# Minibinder changes against a Nocardia WhiB family regulator

The target is a WhiB family transcriptional regulator from unclassified Nocardia.

Target sequence: MSGPKRPACNAPGVNPELWDAEGDKRAEFAAKEICVTRCEIRLECGTEAVRRSERRGIHAGYNLGRARERKQLRAYVGIDHLPSTAETTTAKPTRTVTCPCGREFLTRSPHAIRCQPCIRDLVDAAPVAAHLSKLRAEFGWTYPKFSDRTGISLAVLKSIPNREFIQRARADRLLDLPLAAAS

Starting binder: SREEKFKRELEEFMKEAENLYKEYEEYKNKYEYFYDEEEIEEDFLKEFQLLFKVFLKNLFEDDD

Structure prediction before any mutation:
């Protein structure tokens, strides 16, 4: 009779630090191979990682620092073992947060205090779109001229009429364009 | 030529998509402990969709 099953990462001769070495591709590869080929409790390990909403380290052969691999882990454990419905529905409660900028936003993170536009340093795009429209209509500017003067790509510039937000640095460069004929 | 315009616009889209992906990874790495990664990913996906929409519009419409 054996005692509790042990994970392969805790076996004799195995360096457990491999599972915490995010950013080290050799360590990541080695840990994943051990999980996939040697671990008797791989499914249990993966199920627990999903239940804990782990976002770092290698669990059950997946690097949970990557969103794609977190999704792959959920598929792996969901095929054989589904998380309880209660745990899935309550694992990260959604809450409403008021950003210092005044926006209210919904988040599943218990630590979020600022809305996405604030942390990405984005500003409203509408004033920028209006400025460019005026330059084009009244002063003869073109999108290639905007791009030449600001270094902002044509793809980004042409997307501005359909954006809610734009990076502050881009907005500043575009709003600095003078209301004068293009030369 | 039309082929040269298409190639140029495709190259611009792909360059901006690559820049957006690098920005996404940098932002994700900086804020992964404070924000849900799927929320971050959705935010950047919206921006990618805007760039892709501009690219498609340019493929099917002449716009001087």

All structures and outcomes here are model predictions, not experimental measurements.

## E47K+L50F

Both changes fall in the binder's second helix, where Glu47 forms salt bridges with target Arg120 and Arg163, and Leu50 rests against target Asn162 and Arg163. The variant ranks far worse than the starting design, which remains the current lead. The model cannot place it reliably. A lysine facing arginines is a plausible cause, although its effect cannot be separated from that of the bulkier Phe50.

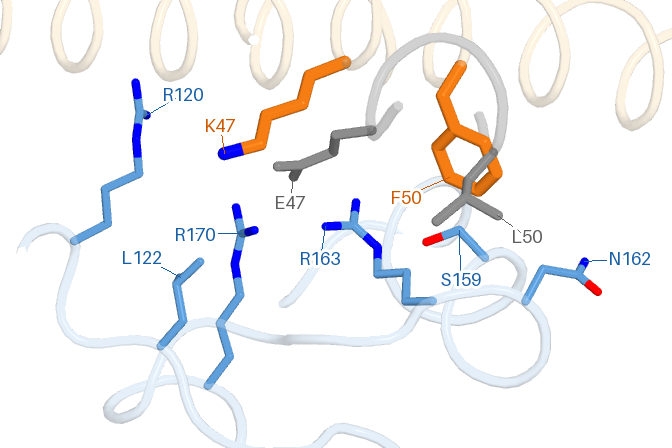
E47K and L50F near target Arg120, Asn162 and Arg163, with old side chains in gray, new ones in orange and target residues in blue. These views use one predicted model apiece and draw its polar contacts as dashes; a bond that most other predictions lack is treated as absent in the text.

## E38D

Binder Glu38, early in helix 2, pairs with target Arg108. Shortening it to aspartate leaves the ranking essentially unchanged, and the change is not kept. Asp38 hardly reaches the arginine, and binder Asp36 loses its salt bridge to target Lys92, suggesting that neither pairing matters much.

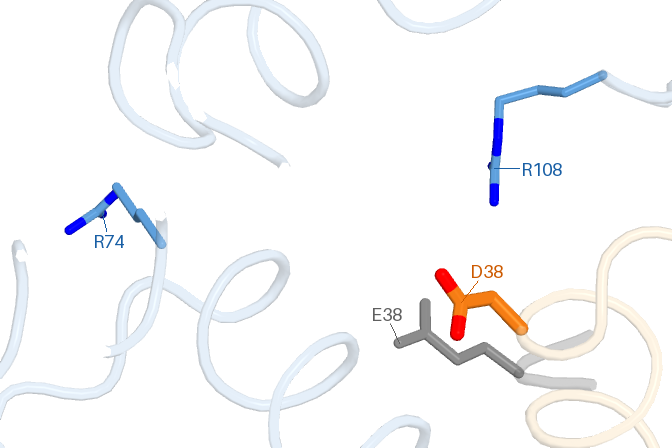
E38D beside target Arg74 and Arg108.

## E9L+E47P+L50F

Binder Glu9, in helix 1, has no consistent target partner, while Glu47 bridges to target Arg120 and Arg163 and Leu50 touches target Asn162 and Arg163. By the model, this variant is far less likely to bind than the current lead, and it is dropped. No dependable pose emerges. Proline removes the negative charge and tends to break helices, making it the likeliest culprit among the three changes.

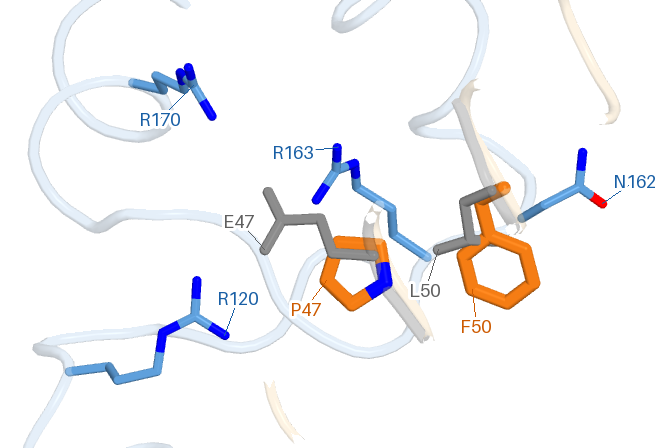
E47P and L50F overlaid on the earlier pose, with target Arg120, Asn162 and Arg163.

## E39D

In helix 2, binder Glu39 lies against target Thr107 and hydrogen-bonds to it and to the backbone of target Arg108. The aspartate variant underperforms in silico, so glutamate stays. Asp39 keeps those hydrogen bonds and adds a salt bridge to Arg108, but loses the packing on Thr107, and binder Asp36 gives up its own bridge to Arg108. The longer side chain appears to provide a fit that charge alone does not.

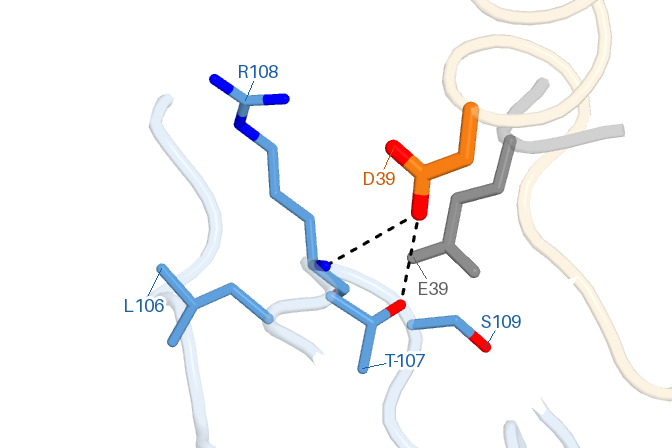
E39D with target Leu106, Thr107, Arg108 and Ser109.

## E9K+L50F+L51M

Binder Glu9 makes no lasting contact, Leu50 leans on target Asn162 and Arg163, and Leu51, also in helix 2, covers target Ala155 and Val156. The combination is inferior to the current lead by the score and is discarded.

Phe50 additionally reaches target Ser159, but Met51 only grazes target Arg163, and the binder shifts. Its Asp63 gains a salt bridge to target Lys158, while its Phe44 and Glu47 lose their interactions with target Arg120 and its Glu23 loses a hydrogen bond to target Gln167. Disruption around Arg120 may explain the decline, though no single change can be blamed.

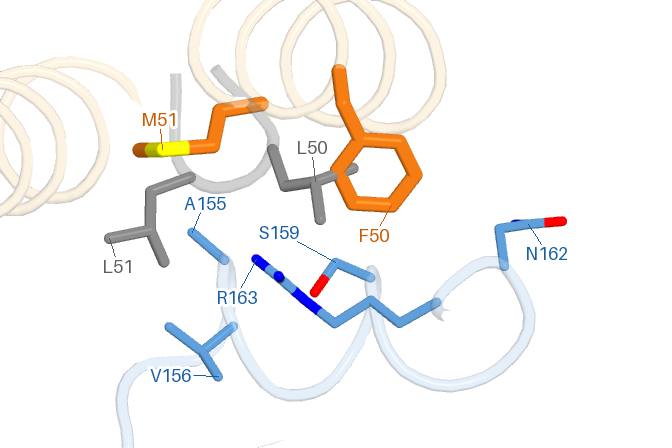
L50F and L51M among target Ala155, Val156, Ser159, Asn162 and Arg163.

## D43T

Threonine replaces binder Asp43, a helix 2 residue salt-bridged to target Arg120. The variant ranks level with the current lead and is not adopted. Thr43 instead touches and hydrogen-bonds to target Gln116, which may compensate for the missing charge pair.

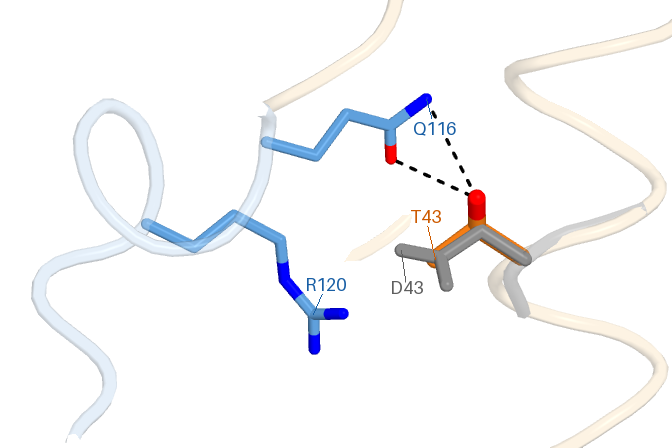
D43T with target Gln116 and Arg120.

## E38L+L50Q+V54A

Along binder helix 2, Glu38 pairs with target Arg108, Leu50 contacts target Asn162 and Arg163, and Val54 sits against target Lys158 and Ser159. Changing all three makes no appreciable difference in silico, and the current lead stands. Leu38 merely brushes the arginine, whereas Gln50 and Ala54 keep their predecessors' partners. Positions 50 and 54 seem not to need large hydrophobic side chains on this polar surface.

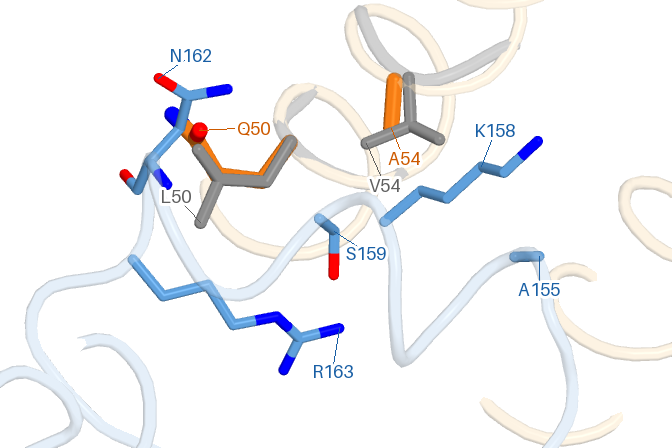
L50Q and V54A facing target Lys158, Ser159, Asn162 and Arg163.

## E9D+Y35F

Binder Glu9 has no regular partner. Tyr35, in the loop between the binder's helices, lies on target Ala112 and Ile119 and hydrogen-bonds to the backbone of target Arg114. This variant ranks better and becomes the current lead.

Phe35 gives up the hydrogen bond but keeps the packing and extends it to target Gln116, and binder Glu12 now touches target Ser153. Since Asp9 stays out of contact, a better-seated ring without its hydroxyl is the likelier explanation, although the changes are not tested separately.

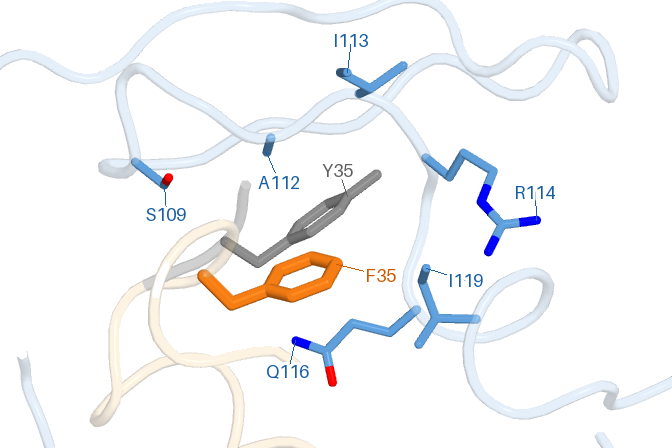
Y35F among target Ala112, Arg114, Gln116 and Ile119.

## E32D+E39Y

Binder Glu32, late in helix 1, makes no steady contact, while Glu39 packs against and hydrogen-bonds to target Thr107 and Arg108. The variant underperforms the current lead by a wide margin in silico and is dropped. Asp32 remains unengaged, and Tyr39 touches target Gln116 instead. The binder moves, losing the hydrogen bond from its Phe34 backbone to target Ser109 and the bridge from its Asp36 to target Arg108. A bulky ring probably cannot reproduce the carboxylate's hold on this segment.

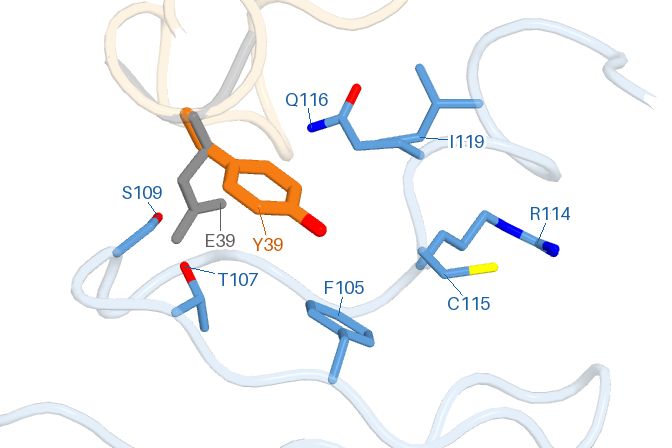
E39Y near target Thr107, Ser109 and Gln116.

## Y27F

Binder Tyr27, in helix 1, lies across target Ile119 and Arg120. With the hydroxyl removed, the design is more likely to bind, by the model, and takes over as the current lead. Phe27 keeps those contacts and adds target Gln116. Binder Asp43 trades its bridge with Arg120 for a hydrogen bond to Gln116, and a backbone hydrogen bond between binder Phe34 and target Ala112 disappears. The gain belongs to this change alone, perhaps because a less polar ring settles better against the aliphatic parts of the target helix.

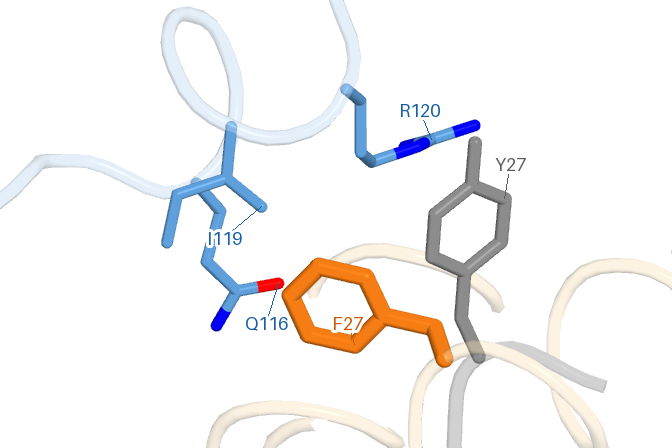
Y27F against target Gln116, Ile119 and Arg120.

## E32Q+Y33D+F35Y

Near the end of binder helix 1, Glu32 is unengaged and Tyr33 touches and hydrogen-bonds to target His111. In the binder's loop, Phe35 rests on target Gln116 and Ile119. The variant ranks worse, and none of it is kept.

Neither Gln32 nor Asp33 holds a target contact. Tyr35 regains its bond to the target Arg114 backbone and touches target Ala112 in place of Gln116, while binder Asp36 loses target Lys92. Both the missing ring at 33 and the restored hydroxyl at 35 could contribute.

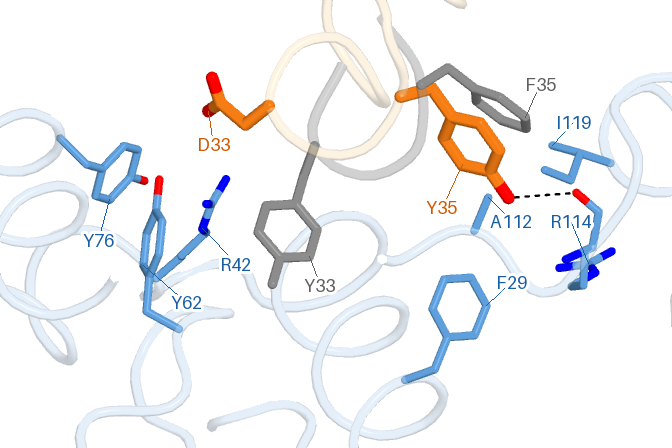
Y33D and F35Y, with target residues including Ala112, Arg114 and Ile119.

## D36P+V54T+N58S

Binder loop residue Asp36 forms salt bridges with target Lys92 and Arg108. In binder helix 2, Val54 contacts target Lys158 and Ser159, and Asn58 hydrogen-bonds to that lysine. The variant is superior by the score, and all three changes pass into the current lead.

Pro36 sits against target Ser109, while Thr54 and Ser58 preserve the earlier contacts. Binder Arg8 reaches target Leu154, though it and binder Lys5 approach the like charge of target Lys158. Binder Leu51 leaves target Ala155 and Val156, and binder Asp43 loses its hydrogen bond to target Gln116. These contacts do not readily explain the gain. Proline may stiffen the loop, but its effect is not isolated.

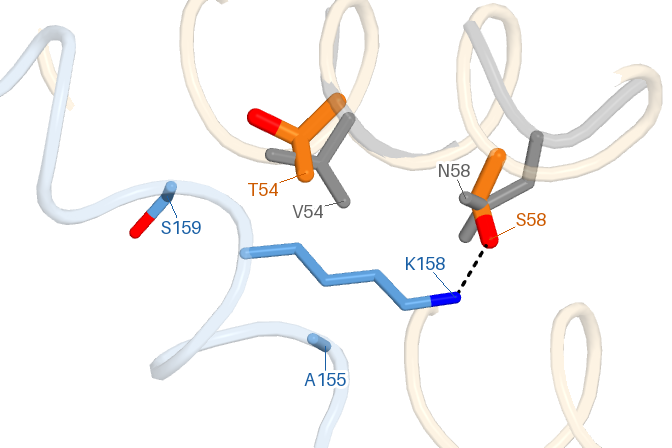
V54T and N58S beside target Ala155, Lys158 and Ser159.

## F34Y

Phe34 ends binder helix 1, with its ring against target Glu33, Val36 and His111 and its backbone hydrogen-bonded to target Ser109. Tyrosine performs about equally in silico and is not carried forward. Only the backbone bond survives, and binder Tyr33 also leaves target Val36, so this packing appears to add little.

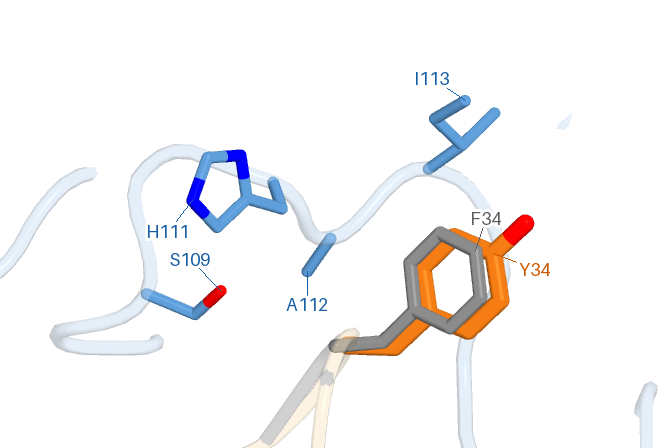
F34Y near target Ser109, His111 and Ala112.

## E39R+D43Y+E47K

These changes remove a row of acids from binder helix 2. Glu39 engages target Thr107, Arg108 and Gln116, Asp43 touches target Gln116, and Glu47 pairs with target Arg120 and Arg163. The result is far inferior to the current lead by the score and is discarded. The model finds no trustworthy arrangement of the complex. Repulsion between the new positive charges and the target's arginines is a reasonable inference, with each change's share unknown.

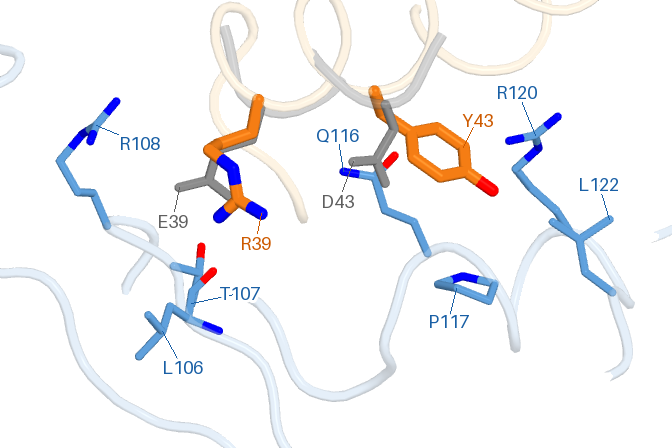
E39R and D43Y overlaid on the earlier pose, with target Thr107, Arg108, Gln116 and Arg120.

## N29D+F34Y

Binder Asn29, in helix 1, lacks a stable partner, while the Phe34 ring meets target Glu33, Val36 and His111. The ranking barely moves, so the current lead is retained. Asp29 finds no partner either, and Tyr34 keeps only target His111 and the backbone bond to target Ser109. An extra acid outside the contact surface seems harmless here.

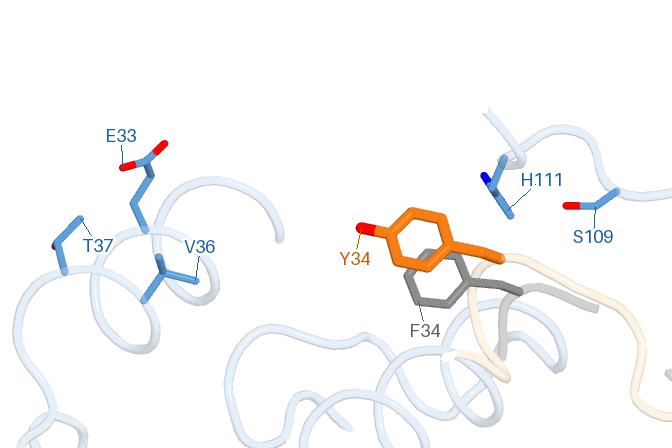
F34Y with target Glu33, Val36, Ser109 and His111.

## F34T

A small, branched side chain replaces the binder ring that touches target Glu33, Val36 and His111. By the model, the variant is about as likely to bind as the current lead, which stays. The pose shifts, yet Thr34 holds the backbone bond to target Ser109 and contacts target Ala112. That bond needs no particular side chain, which may explain the tolerance.

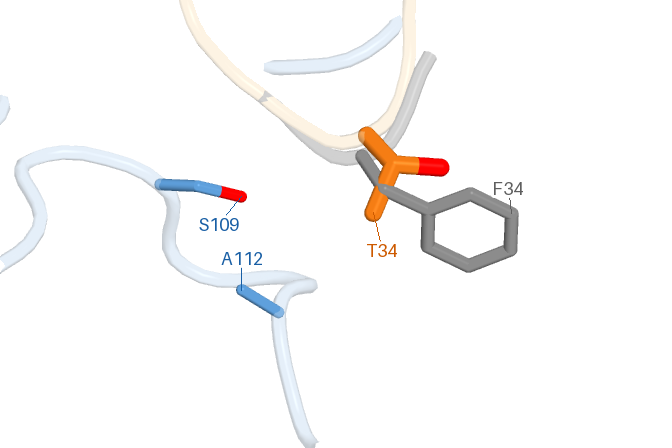
F34T beside target Ser109 and Ala112.

## K22A+F34Y

In binder helix 1, Lys22 makes no persistent contact, and Phe34 lies against target Glu33, Val36 and His111. The variant ranks on a par with the current lead and is not adopted. Ala22 is also unengaged, and Tyr34 retains target Ser109 and His111. Binder Pro36 picks up target Arg108 as binder Tyr33 loses target Val36, apparently a neutral exchange.

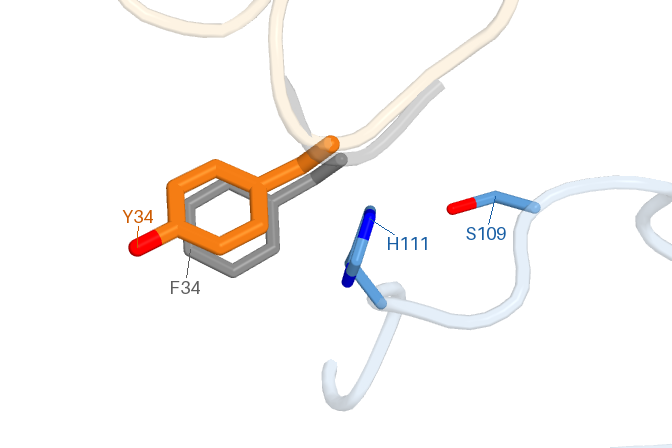
F34Y with target Ser109 and His111.

## The final design and what the target favors

The best design overall carries E9D+Y27F+Y35F+D36P+V54T+N58S. It ranks far better than the start, and its interface is predicted with confidence.

Final binder: SREEKFKRDLEEFMKEAENLYKEYEEFKNKYEYFFPEEEIEEDFLKEFQLLFKTFLKSLFEDDD

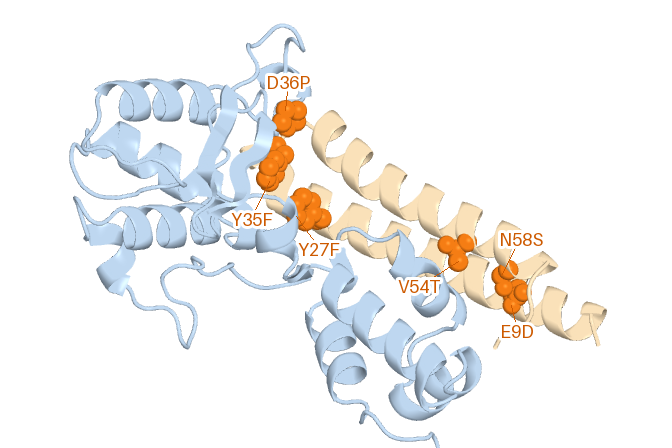
The final complex, with the target in pale blue, the binder in pale orange and side chains that differ from the start as orange spheres.

The predictions favor acidic residues facing the target's arginines, around a nonpolar aromatic patch. Binder positions 27 and 35 form that patch against target Gln116 and Ile119. Phenylalanine is preferred to tyrosine at 27, and probably at 35, where the evidence comes from combined changes. Binder Glu39 has the length and carboxylate to suit target Thr107 and Arg108, and binder Glu47 pairs with target Arg120 and Arg163. Binder Glu16 and Glu23 bridge to target Arg170 and Arg120, respectively, but are never varied.

Binder Pro36, Thr54 and Ser58 are favored as a group, and binder Tyr33 may be worth keeping against target His111. Binder positions 34, 38 and 43 are more forgiving, and position 50 tolerates glutamine. The predictions argue against shortening or enlarging Glu39, and against combinations that put positive charge at 39 or 47 or proline at 47. Phenylalanine at 50 appears only in variants that rank worse, though never alone.